# Mutating an antibody against RNA polymerase subunit omega

The target was DNA-directed RNA polymerase subunit omega from Campylobacterales.

Target sequence: MDTLRTEEIAAKALKRVHNDRYLLASLIFERVKELGEGAKPLVDMDVKTYKLPDIAMREIAEGKVELTSIEDRE

Starting antibody Fv: VH: QVQLVQSGAEVVKPGASVKVSCKASGYSSGFDILHWVRQAPGQGLEWIGSIIVDFGIPNYAQKFQGRATLTVDTSISTAYMELSRLRSDDTAVYYCTRQSGEYSFFFDVWGKGTTVTVSS VL: DIVMTQTPLSLSVTPGQPASISCKSSQSLLNSYGINYLSWYLQKPGQSPQSLIYKVSDRASGVPDRFSGSGSGTDFTLKISRVEAEDVGVYYCGQSYRLPLTFGSGTKVEIK

Folding the sequences together gives this model.
Amino acid sequence: MDTLRTEEIAAKALKRVHNDRYLLASLIFERVKELGEGAKPLVDMDVKTYKLPDIAMREIAEGKVELTSIEDRE
Amino acid sequence: QVQLVQSGAEVVKPGASVKVSCKASGYSSGFDILHWVRQAPGQGLEWIGSIIVDFGIPNYAQKFQGRATLTVDTSISTAYMELSRLRSDDTAVYYCTRQSGEYSFFFDVWGKGTTVTVSS
Amino acid sequence: DIVMTQTPLSLSVTPGQPASISCKSSQSLLNSYGINYLSWYLQKPGQSPQSLIYKVSDRASGVPDRFSGSGSGTDFTLKISRVEAEDVGVYYCGQSYRLPLTFGSGTKVEIK
């Protein structure tokens, strides 16, 4: 539905992680693996149409990924 | 068939910087994250960092934080790795490699490597 | 950082005989979906590394079935059922479970 520009999506995702670019990169890394293994996108984006990092970035920007759950798993 | 074409060998002096390029060519499906790995002579593989291609967001191994800079120019399908304040122990072959989402395994395409020699 | 320990460091094999390489990680590589993010790579003399096996046991395209991988969690094994001359090189395990990515120190396989 909303087709935000790449820089707008990245800015929203950075805001969700309090501008921690390394946490953002780590969250993308983890989520891309899950999507590549067949996990269902948490946003209305089809893996056949969109690149996996783009899906993951949008998921984070929309608050669909819990930040504290990464810390709990380690 | 996707190929990663790297820039040529470099001989540089201690304290200088080097910038290595990695150009994607051929059919590119699932190209999402590019990684840089180096190999010192007679040594194993060492991860330098990665970049999320569409967003230009890099991540670095702590050892390289502050010295390595990863960038991408999507208009020419080319990624760059710059390493500053070079020392003799930075002499290595520097590889770019692609993380493929289609196969869910880590490095499916490797560049041929760029030899960087740090010599006084 | 996840430490990857390979043994042996070198292996001299008579052609046609089996070879086995061990890789141990300092942390489990098993995710909540039951996937172990452990890969094996071969670097032939004078070449870039190439992928052999991903997710412990899945062979990369074009890799012969004499290469097999097994293991889970922290303990992993690469087996070559019959070593051929073209299998000479250095074998690395590597983990893609967490950043920073880390590799074993390598196992050099030579023909006796």

Every structure here was predicted and every binding outcome computed from those models, so nothing was measured.

## Mutant 1

Threonine in place of heavy Phe55 and isoleucine in place of heavy Phe106 (numbering each chain sequentially) produced weaker predicted binding than the starting design. In CDR-H2, Phe55 had rested against target Thr6, Asp54 and Met57, whereas the smaller threonine reached only Ala10. Neighbouring heavy Asp54 also lost its salt bridge to target Lys51. Heavy position 106 made no steady contact in either form, so the lost ring was the likelier cause.

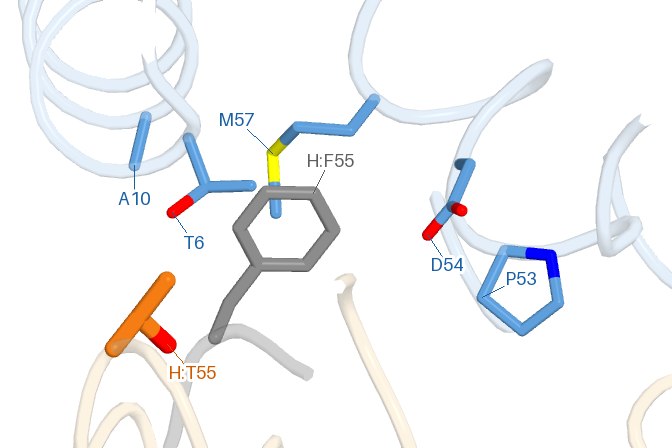
Threonine (orange) in place of heavy Phe55 (gray), with target residues including Thr6, Ala10, Asp54 and Met57 in blue. The close-ups each come from a single predicted structure, whose polar contacts are dashed; only those that persist from model to model count as bonds in the text.

## Mutant 2

Valine in place of heavy Asp32, with phenylalanine in place of light Tyr97, was predicted to come out behind the current lead, still the starting design. Valine kept the packing against target Lys51 and Pro53, and phenylalanine kept the backbone hydrogen bond to target Lys33. Light Arg98, however, lost its salt bridge to target Glu30, which suggested an indirect cost.

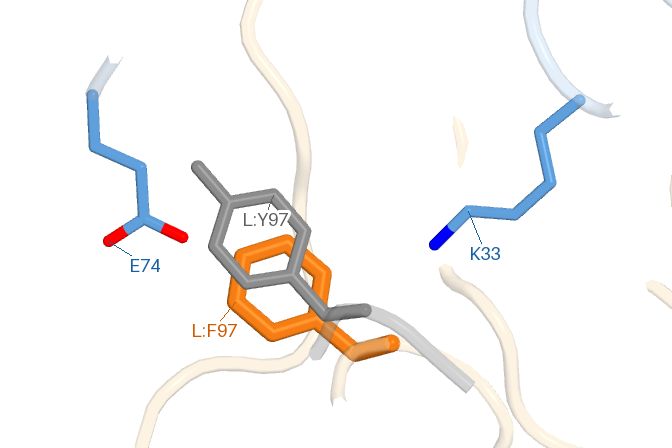
Phenylalanine in place of light Tyr97, with target Lys33 and Glu74.

## Mutant 3

With valine in place of both heavy Phe55 and heavy Ile57, the modelled binder held the target less firmly. Val57 settled against target Arg21, Leu24 and Ala25, which isoleucine had only grazed. Val55, though, traded target Thr6, Asp54 and Met57 for Ala10, and the salt bridge to target Lys51 disappeared again. The resemblance to mutant 1 suggested that a small side chain at 55, polar or not, could not replace the ring.

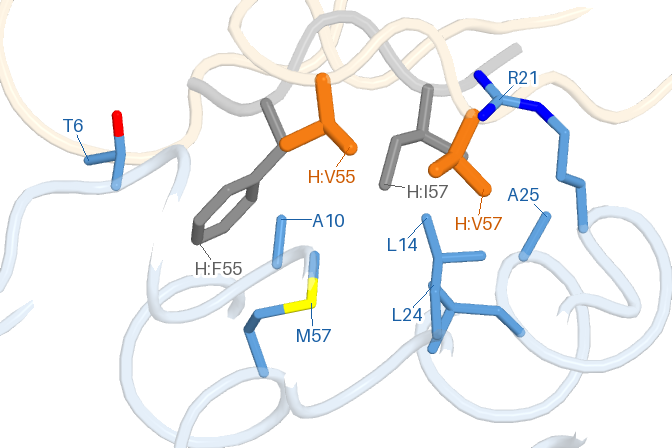
Valines in place of heavy Phe55 and Ile57, with target Thr6, Ala10, Arg21, Leu24, Ala25 and Met57.

## Mutant 4

As for leucine in place of heavy Asp54 and glutamate in place of light Leu101, the prediction was far looser binding. Aspartate had formed the salt bridge to target Lys51, and Leu101 had lain against target Phe29. The mutant could not be placed reliably on the target, so its contacts were unknown. Removing a charge pair and putting a charge beside an aromatic ring were both plausible costs.

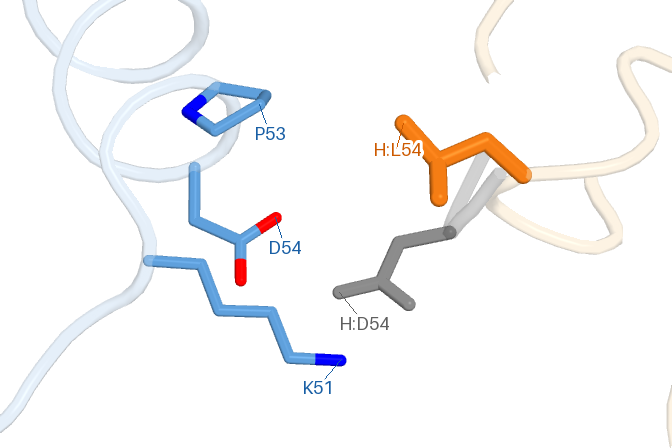
Leucine in place of heavy Asp54, with target Lys51, Pro53 and Asp54.

## Mutant 5

Isoleucine in place of heavy Gln99 and valine in place of heavy Ser104, both in CDR-H3, gave weaker computed binding. Isoleucine lost glutamine's faint contact with target Val32. The new valine packed against target Val32 and Lys33 but, lacking a hydroxyl, could not keep serine's hydrogen bond to Glu37. The added packing apparently did not cover the losses.

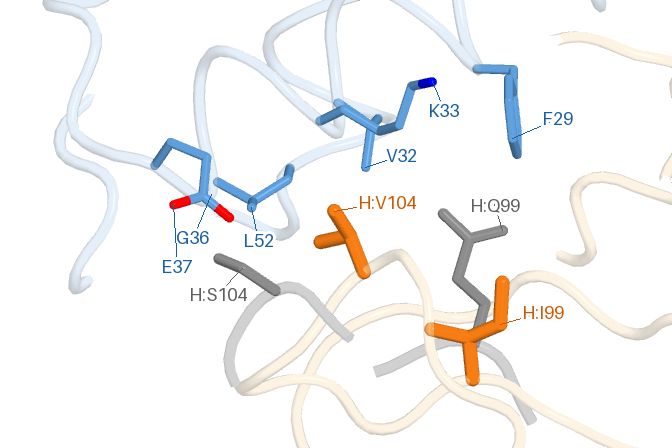
Valine in place of heavy Ser104 and isoleucine in place of heavy Gln99, with target Phe29, Val32, Lys33 and Glu37.

## Mutant 6

Methionine in place of heavy Ile52, with arginine in place of heavy Asn59, was expected to finish far behind the current lead. The original CDR-H2 residues had sat against a target helix, at Ile28 and Ala25 respectively. Longer side chains may have crowded that surface, but the model gave no dependable binding arrangement in which to check.

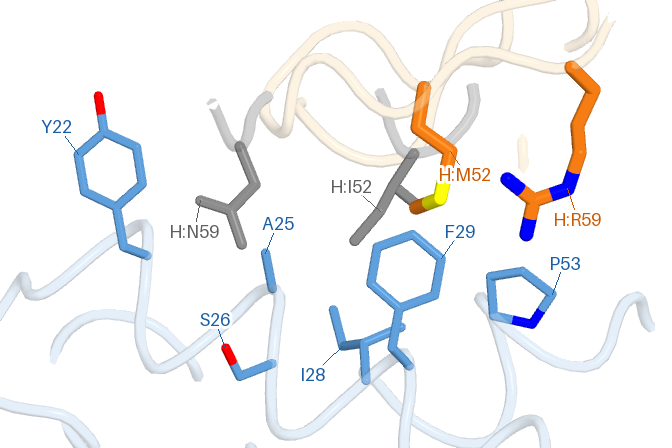
Methionine in place of heavy Ile52 and arginine in place of heavy Asn59, with target Ala25, Ser26, Ile28 and Phe29.

## Mutant 7

With arginine in place of light Ile35 and alanine in place of light Ser96, the binder was predicted to hold about as firmly as before. Arginine turned a marginal contact with target Glu37 into a salt bridge, while heavy Ser104 lost its hydrogen bond to the same glutamate, perhaps an even exchange. Alanine preserved the hydrogen bond to target Lys33, which needed only its backbone. Neither mutation was kept.

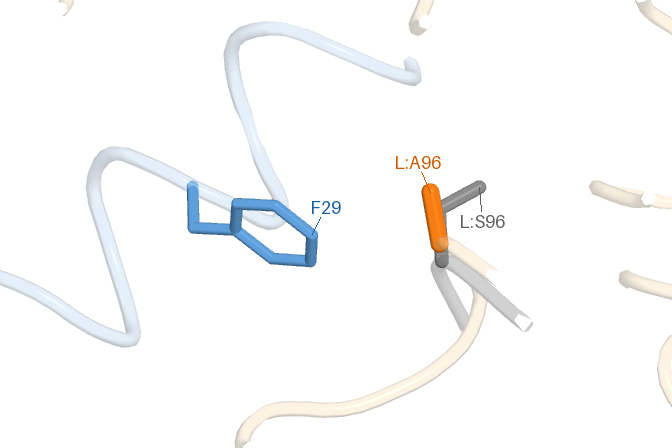
Alanine in place of light Ser96, with target Phe29.

## Mutant 8

For leucine in place of heavy Ile57 and serine in place of light Asn31, the prediction was tighter binding. Leucine packed against target Arg21, Leu24 and Ala25, where isoleucine had hardly made contact, perhaps because branching farther from the backbone suited this helix. Serine only brushed target Glu37, and asparagine had had no steady partner.

Elsewhere, heavy Asn59 gained a hydrogen bond to target Ser26, heavy Ile52 reached target Pro53, and light Tyr33 met target Glu37, although that glutamate lost its bonds to heavy Ser104 and light Lys55. The double mutant became the current lead.

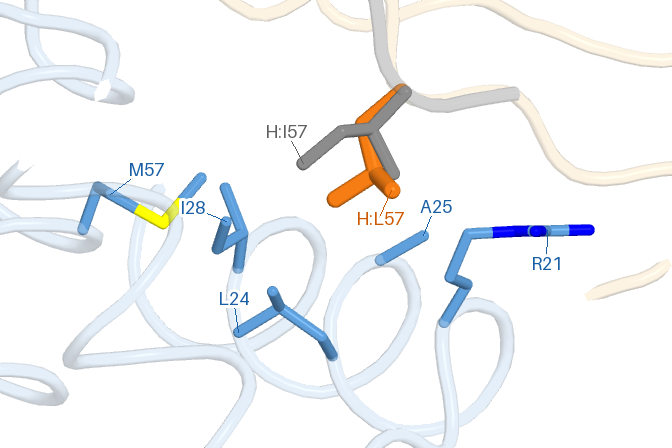
Leucine in place of heavy Ile57, with target Arg21, Leu24 and Ala25.

## Mutant 9

Glutamate in place of heavy Leu57 and valine in place of heavy Ser104 produced much weaker predicted binding. Glutamate formed a salt bridge with target Arg21 and touched Met57, but gave up Leu24 and Ala25. Valine pressed closer to target Val32 and Gly36 than serine had. One reading was that the salt bridge could not repay the cost of bringing a charge into a largely nonpolar patch.

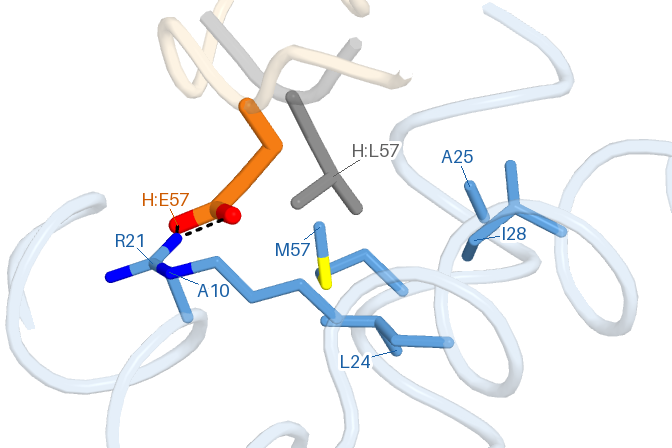
Glutamate in place of heavy Leu57, with target Arg21, Leu24, Ala25 and Met57.

## Mutant 10

Isoleucine in place of heavy Leu57, with valine in place of light Leu99, came out behind the current lead in the predictions. The restored isoleucine kept target Leu24 and Ala25 but lost Arg21, and heavy Asn59 lost its hydrogen bond to target Ser26. The shorter valine still reached target Phe29. This fitted a preference for leucine at heavy 57, though the light mutation may have contributed.

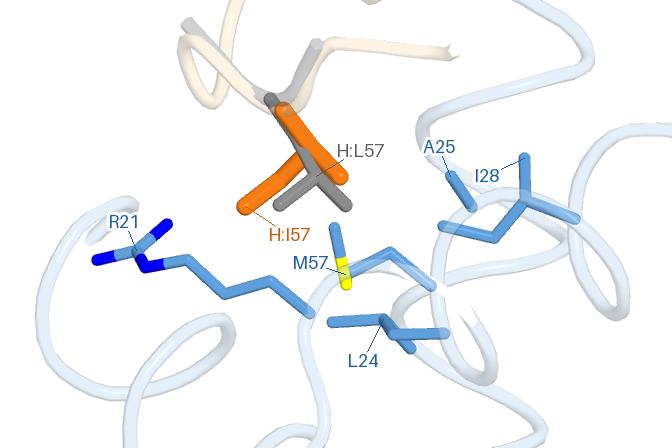
Isoleucine in place of heavy Leu57, with target Arg21, Leu24 and Ala25.

## Mutant 11

With tyrosine in place of heavy Pro58 and serine in place of heavy Asn59, the modelled binder held the target far less firmly. Tyrosine, like proline, only skimmed target Tyr22 and Ala25. Serine gave up asparagine's packing against target Ala25 and hydrogen bond to Ser26, meeting Phe29 instead. Other heavy residues also moved onto that ring as light Leu101 left it. Losing the rigid proline or the asparagine's anchor may have shifted the loop.

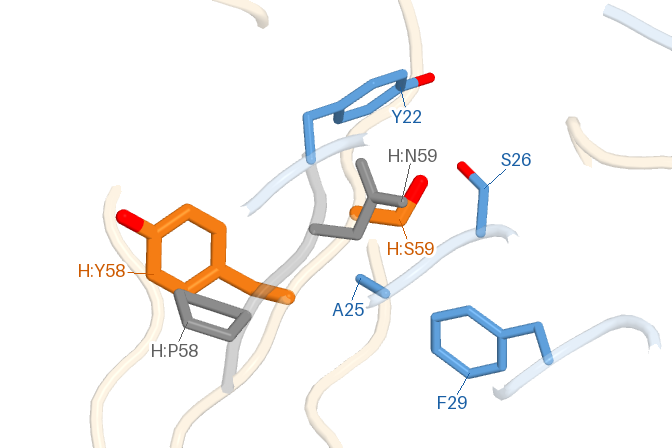
Serine in place of heavy Asn59 and tyrosine in place of heavy Pro58, with target Tyr22, Ala25, Ser26 and Phe29.

## Mutant 12

As for glutamine in place of heavy Ser104 and tyrosine in place of heavy Phe105, computed binding was much like the current lead's. Glutamine found no steady partner where serine had been marginal. Tyrosine engaged more closely than phenylalanine, packing against target Phe29, Val32 and Lys33 and hydrogen bonding to the Phe29 backbone. That gain may have been cancelled as heavy Ile52 left target Pro53 and heavy Asn59 lost its bond to target Ser26. The pair was not carried forward.

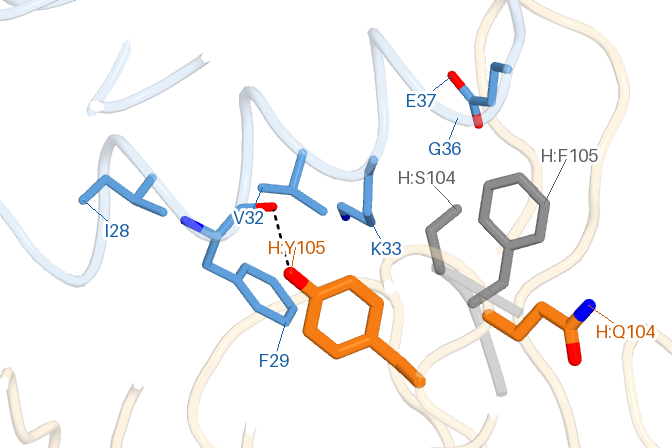
Tyrosine in place of heavy Phe105 and glutamine in place of heavy Ser104, with target Phe29, Val32 and Lys33.

## Mutant 13

Aspartate in place of heavy Phe55 and asparagine in place of heavy Gly101 led to weaker predicted binding. The ring's packing against target Thr6, Ala10, Asp54 and Met57 vanished, leaving a negative charge near target Asp54. Heavy position 101 had no steady contact before or after. Lost packing and charge repulsion probably outweighed a new salt bridge from heavy Asp32 to target Lys51.

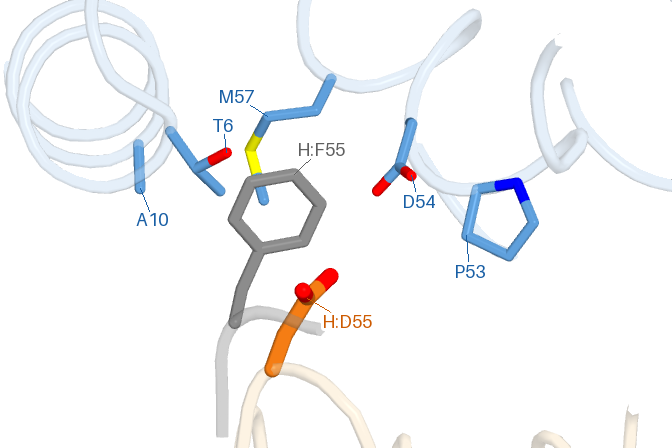
Aspartate in place of heavy Phe55, with target Thr6, Ala10, Asp54 and Met57.

## Mutant 14

Tyrosine in place of heavy Asp54, with leucine in place of light Tyr33, was predicted to fall far behind the current lead. The new tyrosine lay against target Thr6 and could not keep the salt bridge to Lys51, although heavy Asp32 took up that lysine. In CDR-L1, leucine retained target Glu37 but lost Ala39. Both replacements of heavy Asp54 had now accompanied large drops, hinting that its charge mattered, though neither was tested alone.

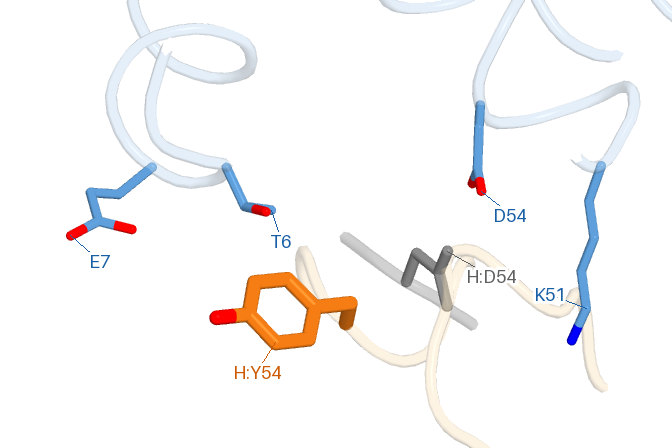
Tyrosine in place of heavy Asp54, with target Thr6, Glu7, Lys51 and Asp54.

## Mutant 15

With phenylalanine in place of heavy Gln99 and proline in place of light Ser96, the binder was computed to hold the target more firmly. Glutamine had only grazed target Val32, whereas phenylalanine packed against target Phe29, a contact that isoleucine had not made in mutant 5. Proline, like serine, stayed at the fringe of target Phe29 and Lys33.

Heavy Phe55 also gained target Pro53, heavy Phe105 gained target Val32, and heavy Asp32 formed a salt bridge with target Lys51. Aromatic packing was the most visible explanation, but proline might have helped by stiffening CDR-L3. Both mutations joined the current lead.

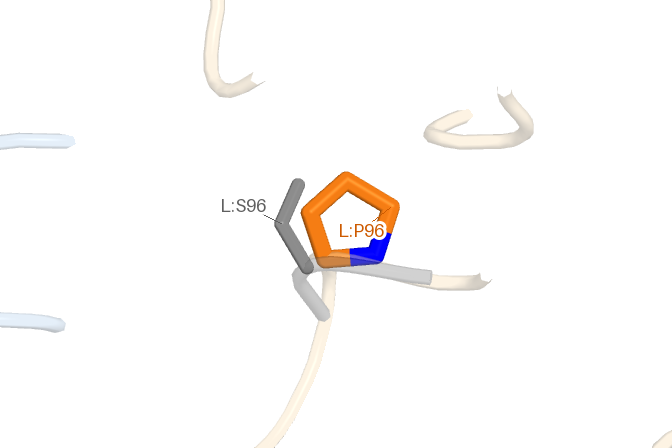
Proline in place of light Ser96, with no target residue near enough to be drawn.

## Mutant 16

For phenylalanine in place of heavy Ile33 and tyrosine in place of heavy Glu102, the models indicated tighter binding. Ile33 had had no steady contact in the current lead, but the larger ring reached from CDR-H1 to target Phe29 and Val32, plausibly covering more of that nonpolar surface. Light Leu99 also gained target Ser26. Heavy position 102 made no lasting contact either way, though removing its charge could have helped indirectly. This mutant became the current lead.

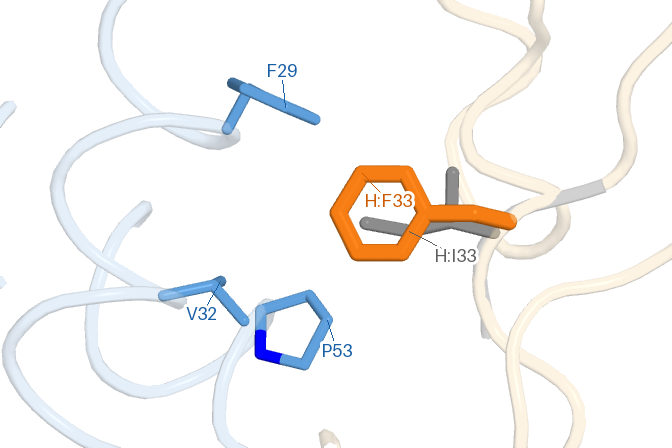
Phenylalanine in place of heavy Ile33, with target Phe29, Val32 and Pro53.

## Mutant 17

Tryptophan in place of heavy Leu57 and leucine in place of light Ser31 produced far weaker predicted binding. Tryptophan kept target Arg21 and Leu24 and added Ala10 and Met57. The light leucine traded serine's hydrogen bond to target Glu37 for packing against Lys33. Meanwhile, heavy Tyr102 displaced heavy Tyr103 from target Val32 and Pro53. The extra bulk may have disturbed the fit, and the lost hydrogen bond may have added to the cost.

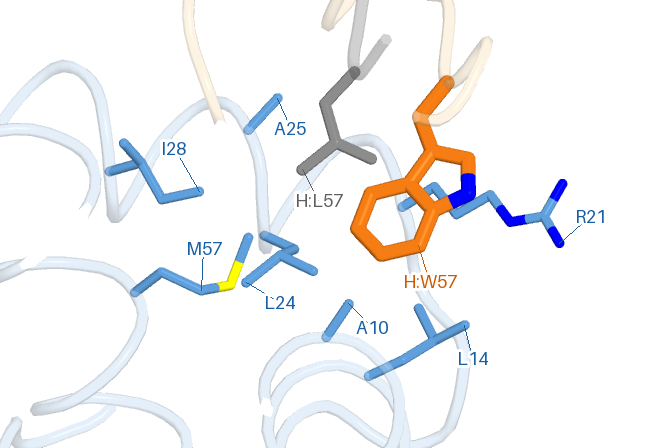
Tryptophan in place of heavy Leu57, with target Ala10, Arg21, Leu24 and Met57.

## The resulting design

Mutant 16 was the best overall, with far better predicted binding than the start. It carried Phe33, Leu57, Phe99 and Tyr102 as heavy mutations, and Ser31 and Pro96 as light ones.

Final sequence: VH: QVQLVQSGAEVVKPGASVKVSCKASGYSSGFDFLHWVRQAPGQGLEWIGSIIVDFGLPNYAQKFQGRATLTVDTSISTAYMELSRLRSDDTAVYYCTRFSGYYSFFFDVWGKGTTVTVSS VL: DIVMTQTPLSLSVTPGQPASISCKSSQSLLSSYGINYLSWYLQKPGQSPQSLIYKVSDRASGVPDRFSGSGSGTDFTLKISRVEAEDVGVYYCGQPYRLPLTFGSGTKVEIK

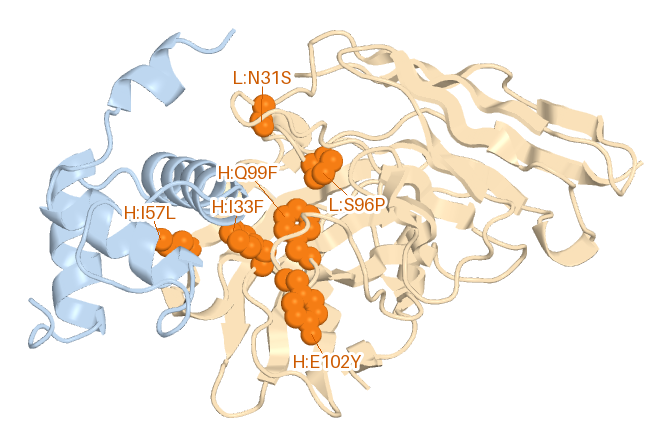
The whole final complex, with the target pale blue, the binder pale orange and the mutated side chains as orange spheres.

## What this target wants

Because mutations came in pairs, preferences at single positions remained inferences. The predictions favored aromatic and nonpolar cover for target Phe29 and Val32, supplied by heavy Phe33, Phe99, Tyr103 and Phe105 and light Leu99. In CDR-H2, they favored a ring at heavy 55 against target Pro53, Asp54 and Met57, a medium-sized leucine at heavy 57 against target Arg21 and Leu24, and heavy Ile52 against target Ala25 and Ile28.

Around that core, the models favored matched polar partners: heavy Asp32 and Asp54 for target Lys51, heavy Asn59 for target Ser26 and the Tyr22 backbone, light Arg98 for target Glu30, and the hydroxyls of light Ser31 and Tyr37 for target Glu37.

The predictions argued against small or acidic residues at heavy 55, acidic or very bulky ones at heavy 57, replacing heavy Asp54 or Asn59, and a charge at light 101 beside target Phe29. A new contact often brought no predicted gain when established ones were lost along with it.